Shaping a nanobody to a MarR family regulator

A proline in a loop of the target sits at the heart of this binding site, offering both a nonpolar ring to pack against and a backbone oxygen that can accept a hydrogen bond. The target is a MarR family winged helix-turn-helix transcriptional regulator from Actinomycetes, possibly one domain of it, and the binder is a nanobody. Every structure here is modelled, and every gain or loss is calculated rather than measured.

Target sequence: MSSRKRVGEQIADVMQELIAAAVLTNERIARSVGLNVVDFQTYGVLVRHGGPMTPGQLAQITELPSSTTTRVLDRLEAKGMVRREPDPDDRRKTWVHAVPFDHPGAGAAYASILRQMEEVNAGFTVAELETVVRYLDAVKHVR

Starting nanobody: EVQLVESGGGVVQPGGSLRLSCVASRINISTLIIAWYRQTPGNQRDWLATIYTNGSTFYADSVKGRFTVSRDNAKNTVYLQMNSLRPEDTALYYCRDIFGMYWGQGTLVTVSS

Modelled complex:
């Protein structure tokens, strides 16, 4: 087996382990703030978008049915994590805004993960980390 | 260590203005969604305003039209411009990221005659 094929298989195995661990971590954090994982993931989509979204845009990205999206948004709004506002120029159009929620457990959990990653990164050169960034950026487009 | 540090608080008369600053270190502030909160004794923290990574802004009804949030990436800083200040705006003002990973210690604003 060539070195390239061997390393590629190792990457795939490690990625499967990372995905499984990330799912379990997100489920644990979501429960700690009183949300199911779908609600928490939907909030994350809104945050990563970097601006407000319509419910339709959100449903399209999450691949959730529209009725499910409405229930998710209702739960997030009840927790103070989103607000819905009508568009000033089209009152039929609604914008969903991510609002920071004040839950010390969630912030602490994310900060802990980032600190642990920073410690791991210290074991690598900048050039090695730049290679990792380039690889991960390329892989995120594979469907 | 990533830090957010608030400044610009002080004593001002009713109707006055102040500009608060939230300076980031060890992280590029343009990658964060930044929110401003305030805290009065005996009350919950009130969310005031958010600036998203794409520059969109969103305000609480209590401050809409009086407060403006903006970002200067070259200075790694988010601002809160507060106009038409009232005694009820007296509070300790904080900036934070949307997830609550990073907090400052706050900057005190006192509005009094």
């Amino acid at each position: 087996m060539s070195s390239r094929k061997r390393v590629g298989e190792q990457i795939a195995d490690v990625m499967q382990e990372l995905i499984a661990a990330a799912v379990l971590t997100n489920e644990r954090i979501a429960r700690s703030v009183g949300l199911n994982v779908v609600d928490f993931q939907t909030y994350g989509v809104l945050v990563r978008h970097g601006g407000p979204m319509t419910p339709g845009q959100l449903a399209q990205i999450t691949e959730l049915p529209s009725s499910t999206t409405t229930r998710v948004l209702d739960r997030l709004e009840a927790k103070g994590m989103v607000r819905r506002e009508p568009d000033p120029d089209d009152r039929r159009k609604t914008w969903v805004h991510a609002v920071p929620f004040d839950h010390p457990g969630a912030g602490a959990a994310y900060a802990s993960i980032l600190r642990q990653m920073e410690e791991v990164n210290a074991g690598f050169t900048v050039a090695e980390l730049e290679t990792v960034v380039r690889y991960l950026d390329a892989v995120k487009h594979v469907r | 260590e990533v830090q957010l540090v608030e400044s610009g608080g002080g004593v001002v008369q009713p109707g006055g203005s102040l500009r608060l600053s939230c300076v980031a270190s060890r992280i590029n502030i343009s990658t964060l969604i930044i929110a401003w909160y305030r805290q009065t004794p005996g009350n919950q923290r009130d969310w005031l305003a958010t600036i998203y990574t794409n520059g969109s802004t969103f305000y609480a009804d209590s401050v809409k039209g009086r407060f403006t949030v903006s970002r200067d990436n070259a200075k790694n800083t988010v601002y809160l411009q507060m106009n038409s200040l009232r005694p009820e705006d007296t509070a300790l003002y904080y900036c934070r990221d949307i997830f609550g990973m990073y907090w400052g210690q706050g900057t005190l604003v006192t509005v009094s005659s």

Residues are numbered sequentially along each chain, not by an antibody scheme. The proline is target P100, and it initially meets binder A35, Y37, W47 and I98. The binder's CDR2 loop lies against target G50 and G51 and neighboring strands, while CDR3 reaches the helices carrying target Y43, V47 and Y110. Each round mutates the parent sequence, meaning the best design so far.

Round 1 combines I33R, F58H and R96V. Binder I33 packs on target V47, and binder F58 covers target R83, E85, H97 and V99. Binder R96 forms a salt bridge with target D102 and a hydrogen bond to the target's F101 backbone. Predicted binding is greatly reduced, and no reliable pose emerges. Placing a charge against valine, shrinking a ring and removing a salt bridge could each contribute.

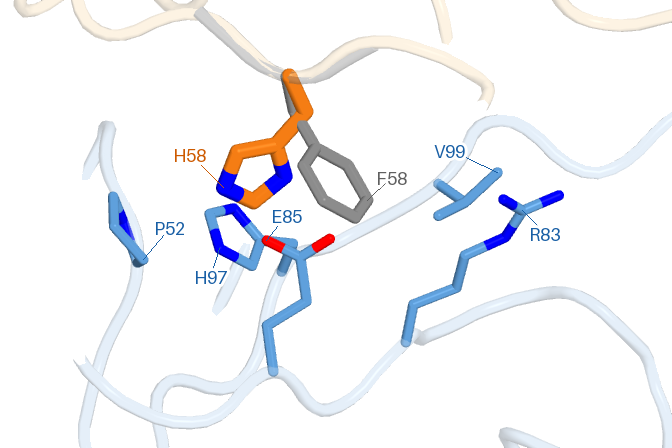
F58H, with the variant laid onto the parent's pose near target R83, E85, H97 and V99, shows the old side chain in gray, the new one in orange and target residues in blue. Only one of the repeated predictions is pictured each time, with dashes for its possible hydrogen bonds; the discussion ignores those that don't recur across predictions.

Round 2 makes M101L in CDR3, where the methionine rests on target Y110 and L114. Computed binding goes down, and the placement of the binder becomes uncertain. Leucine is also hydrophobic, but it is shorter and branched, so it may not follow the helix surface as a flexible methionine can.

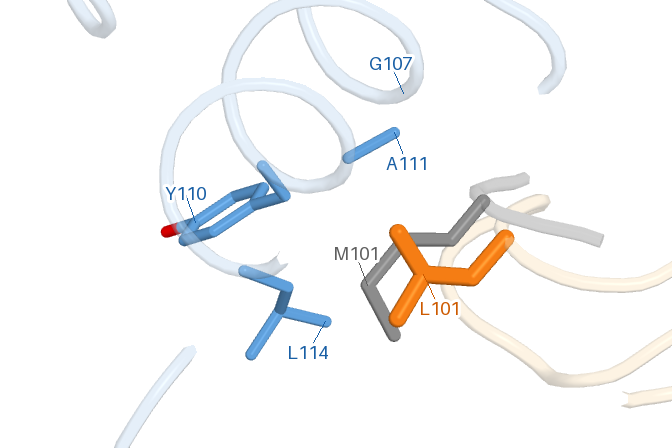
M101L is shown with target G107, Y110, A111 and L114.

In round 3, I98L alters a binder residue that touches target V47, A98 and P100. The calculation disfavors it. Leucine keeps target V47 and P100 but loses A98. Elsewhere, binder F99 gains target F101, while binder F58 loses target V99. Moving the side chain's branch point seems enough to disturb the fit.

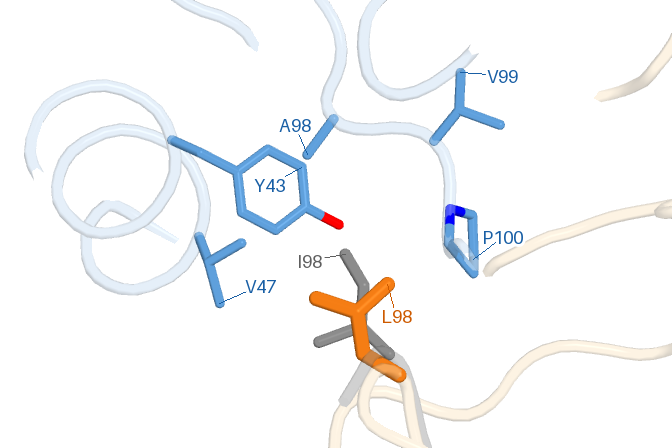
I98L is shown with target Y43, V47, A98, V99 and P100.

Round 4 brings together T53F, N54L and I98K. Binder T53 only grazes target G50, binder N54 packs on that glycine and hydrogen-bonds to its backbone, and binder I98 occupies the nonpolar patch by target V47 and P100. Predicted affinity is much lower, with no dependable pose. Lysine would bring a charge into that patch, though the bulky or nonpolar replacements in CDR2 may matter as much.

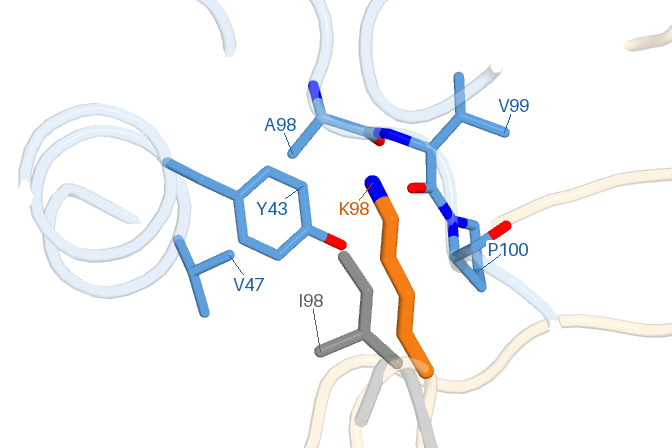
I98K appears on the parent's pose with target Y43, V47, A98, V99 and P100.

Round 5 tests G100Q at a binder glycine that just brushes target G107. This is predicted to be highly damaging, and the model cannot place the binder confidently. There may be no room for glutamine beside the helix, or CDR3 may need a backbone shape that glycine adopts easily.

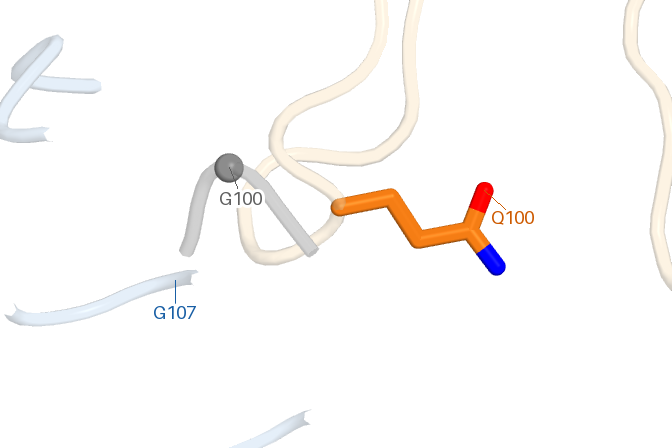
G100Q is shown beside target G107.

Round 6 introduces T50D, where the binder's threonine makes marginal contact with target P100. Computed binding drops sharply and no clear pose remains. A carboxylate is costly to remove from water, and a proline ring offers no compensating partner, which may explain the loss.

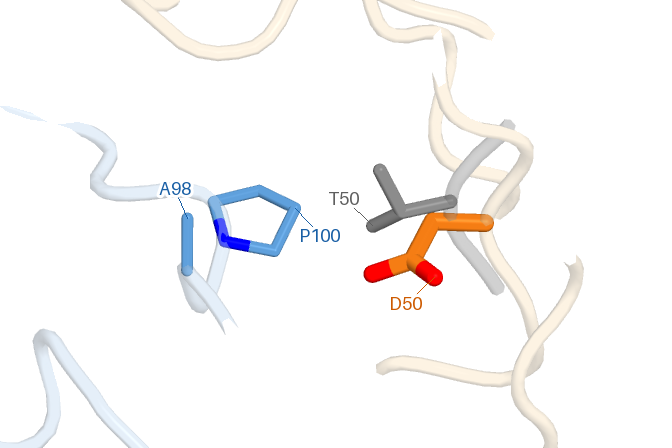
T50D is shown with target A98 and P100.

In round 7, S56F replaces a binder serine at the fringe of target P52. It is strongly disfavored by the calculation, which yields no trustworthy pose. The faint original contact explains little, although a large ring might crowd the meeting loops.

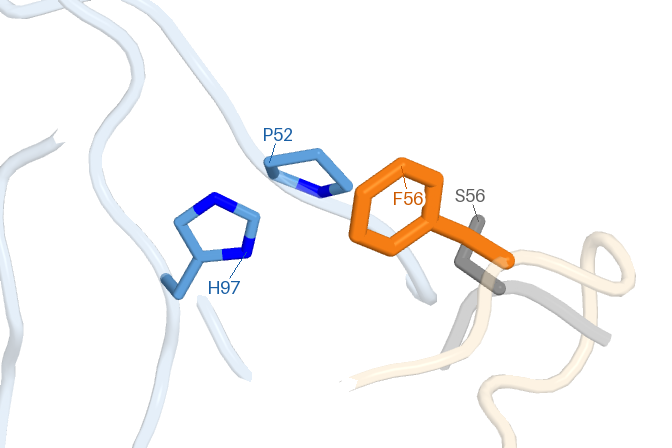
S56F is shown near target P52 and H97.

Round 8 combines N28T, A35S and N54D. Binder N28 has no consistent target contact, binder A35 packs on target P100, and binder N54 packs and hydrogen-bonds at target G50. Predicted binding is improved, and this variant becomes the parent sequence.

Binder T28 still makes no steady contact, and S35 keeps the packing on the proline. Binder D54 retains its packing and backbone-to-backbone hydrogen bond with target G50 but loses the other bond that asparagine made there. Meanwhile, binder T53 gains a backbone bond to G50, and binder M101 adds target G107 and A111. The interface may be settling more closely, but no single mutation can take the credit.

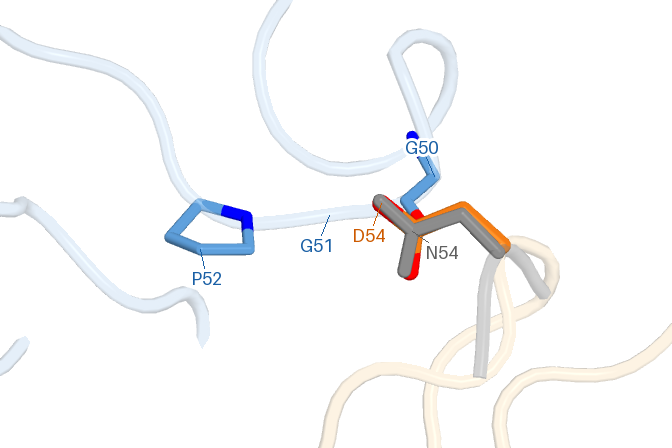
N54D is shown with target G50, G51 and P52.

Round 9 applies F58A to the new parent, removing the ring that spans target R83, E85, H97 and V99. Predicted affinity is far lower. Alanine reaches only H97, suggesting that this stretch of the target's strands needs a broad side chain to cover it.

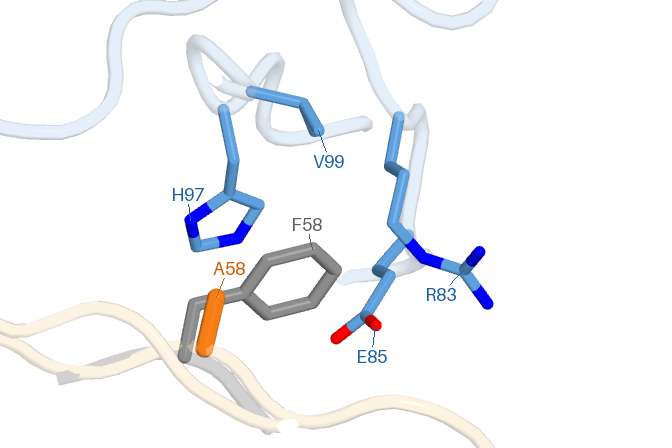
F58A is shown with target R83, E85, H97 and V99.

Round 10 makes S35R, Y52H and F58L. Binder S35 sits against target P100, and binder F58 lies across the strands. Binder Y52 packs on target G50, G51 and A98 and hydrogen-bonds to the A98 backbone. The combination is predicted to be very damaging, leaving the pose unresolved. Arginine may be too large beside the proline, and both aromatic positions lose reach, but these effects cannot be separated.

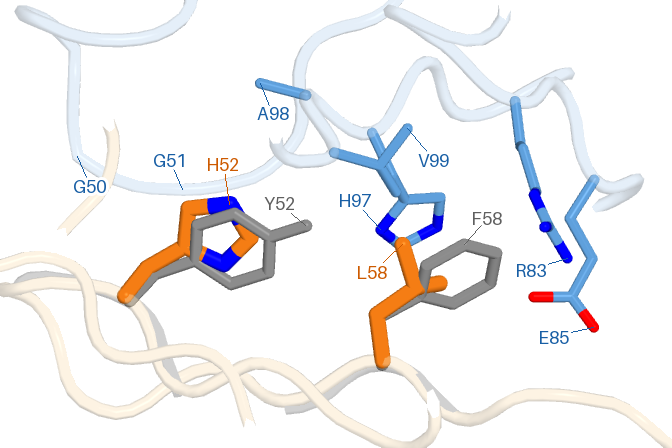
Y52H and F58L are laid onto the parent's pose near target G50, G51, R83, E85, H97, A98 and V99.

Round 11 tries I33V, Y52F and F58Y. Binder I33 contacts target V47, Y52 bonds to the target's A98 backbone, and F58 covers the patch around target H97. Computed binding goes down steeply, with no convincing pose. Each change is chemically modest, but together they trim a hydrophobic contact, remove one hydroxyl and add another, and any of these could be responsible.

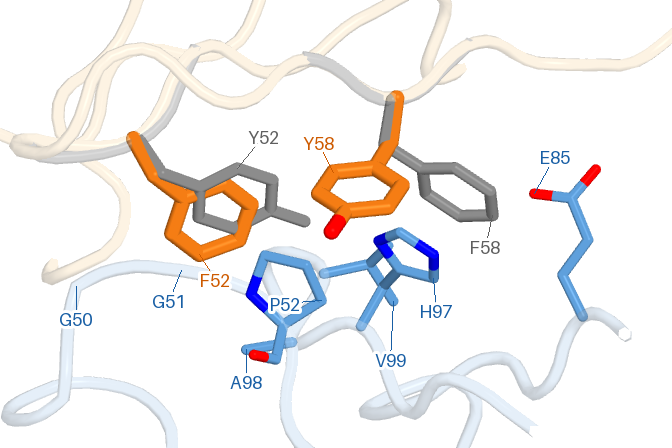
F58Y and Y52F are laid onto the parent's pose near target G50, G51, P52, E85, H97, A98 and V99.

Round 12 changes only the binder residue facing target V47, with I33L. Predicted binding is reduced. Leucine still touches V47, and binder R96 recovers a salt bridge with target D102 that the current parent lacks. However, binder Y52 loses its packing on target A98, and binder F58 loses target V99. The altered shape may shift the binder enough to loosen these contacts.

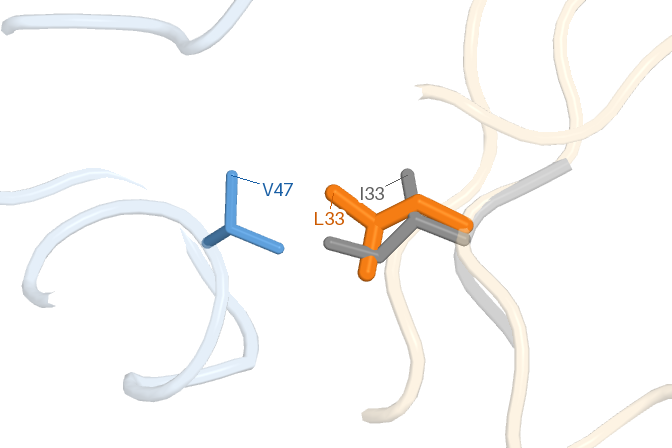
I33L is shown against target V47.

Round 13 takes Y52F alone, at the binder tyrosine that lies on target G50, G51 and A98 and bonds to the A98 backbone. Predicted affinity falls a long way, and the pose is no longer dependable. Only the hydroxyl has been removed, so its hydrogen bond is probably an important anchor. This mutation could also account for the result of round 11.

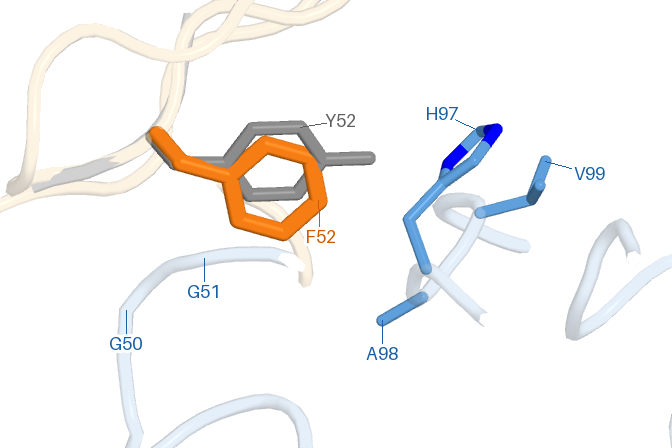
Y52F is shown with target G50, G51, H97, A98 and V99.

Round 14 makes F99M in CDR3. The binder's phenylalanine packs on target Y43, V47 and Y110, and its backbone hydrogen-bonds to that of target G107. The mutation is predicted to be advantageous and joins the parent sequence. Of those contacts, methionine keeps only Y110, so they do not explain the gain. A flexible side chain may simply let the loop sit more comfortably.

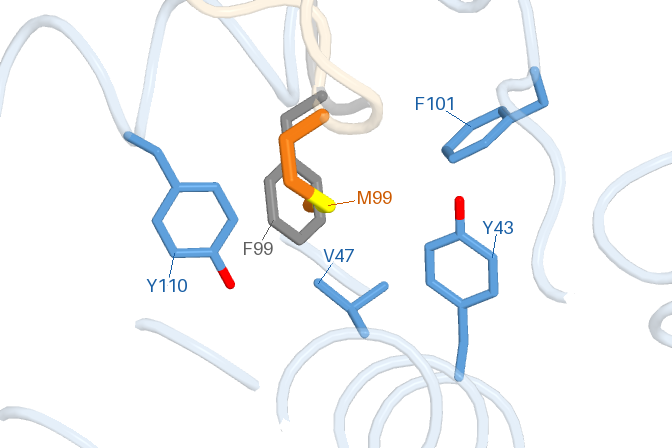
F99M is shown with target Y43, V47, F101 and Y110.

Round 15 tests F58I, where the binder's ring still covers target R83, E85, H97 and V99. Computed binding goes down. Isoleucine holds R83, E85 and H97 but misses V99. Binder D61 gains a salt bridge with target R83 and no longer lies close to the like charge of target E85, yet this apparently does not compensate. As with alanine, incomplete coverage of the strands is a plausible cause.

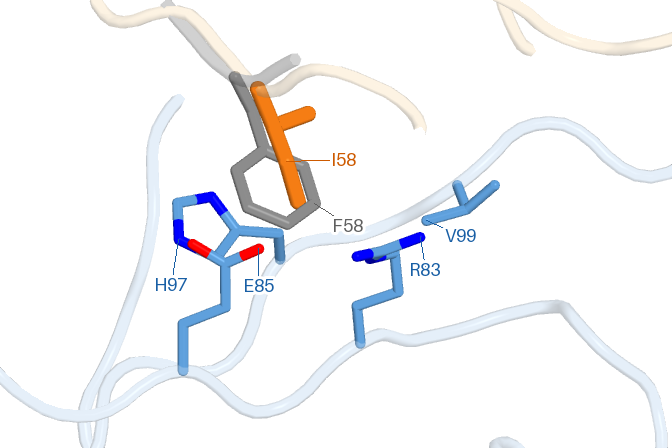
F58I is shown with target R83, E85, H97 and V99.

The best design is the round 14 variant, carrying N28T, A35S, N54D and F99M. Its predicted binding is greatly improved over the start, and its interface is modelled with confidence.

Final nanobody: EVQLVESGGGVVQPGGSLRLSCVASRITISTLIISWYRQTPGNQRDWLATIYTDGSTFYADSVKGRFTVSRDNAKNTVYLQMNSLRPEDTALYYCRDIMGMYWGQGTLVTVSS

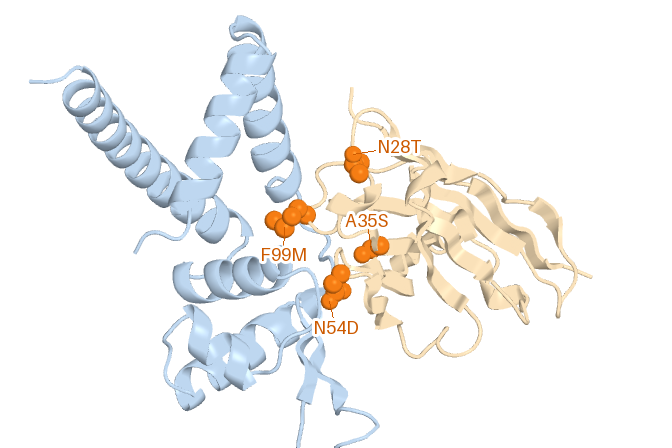
The final complex shows the target in pale blue, the binder in pale orange and the side chains that differ from the start as orange spheres.

The predictions favor a binder that closely surrounds target P100, here with a small residue at 35, aromatic Y37 and W47, and I98. Binder Y37 and R96 hydrogen-bond to the backbone of that loop, and R45 pairs with target D102. In CDR2, they favor Y52 with its hydroxyl, backbone bonds from positions 53 and 54 to target G50, and the broad ring of F58 across the strands. Near the helices, they prefer isoleucine to leucine at binder positions 33 and 98, and flexible methionines at 99 and 101 against target Y110.

The calculations argue against a smaller side chain at binder position 58, an acid at 50, a bulky ring at 56 and glutamine in place of G100. Even lightly touching positions can be sensitive here, and a new salt bridge does not necessarily repay lost packing.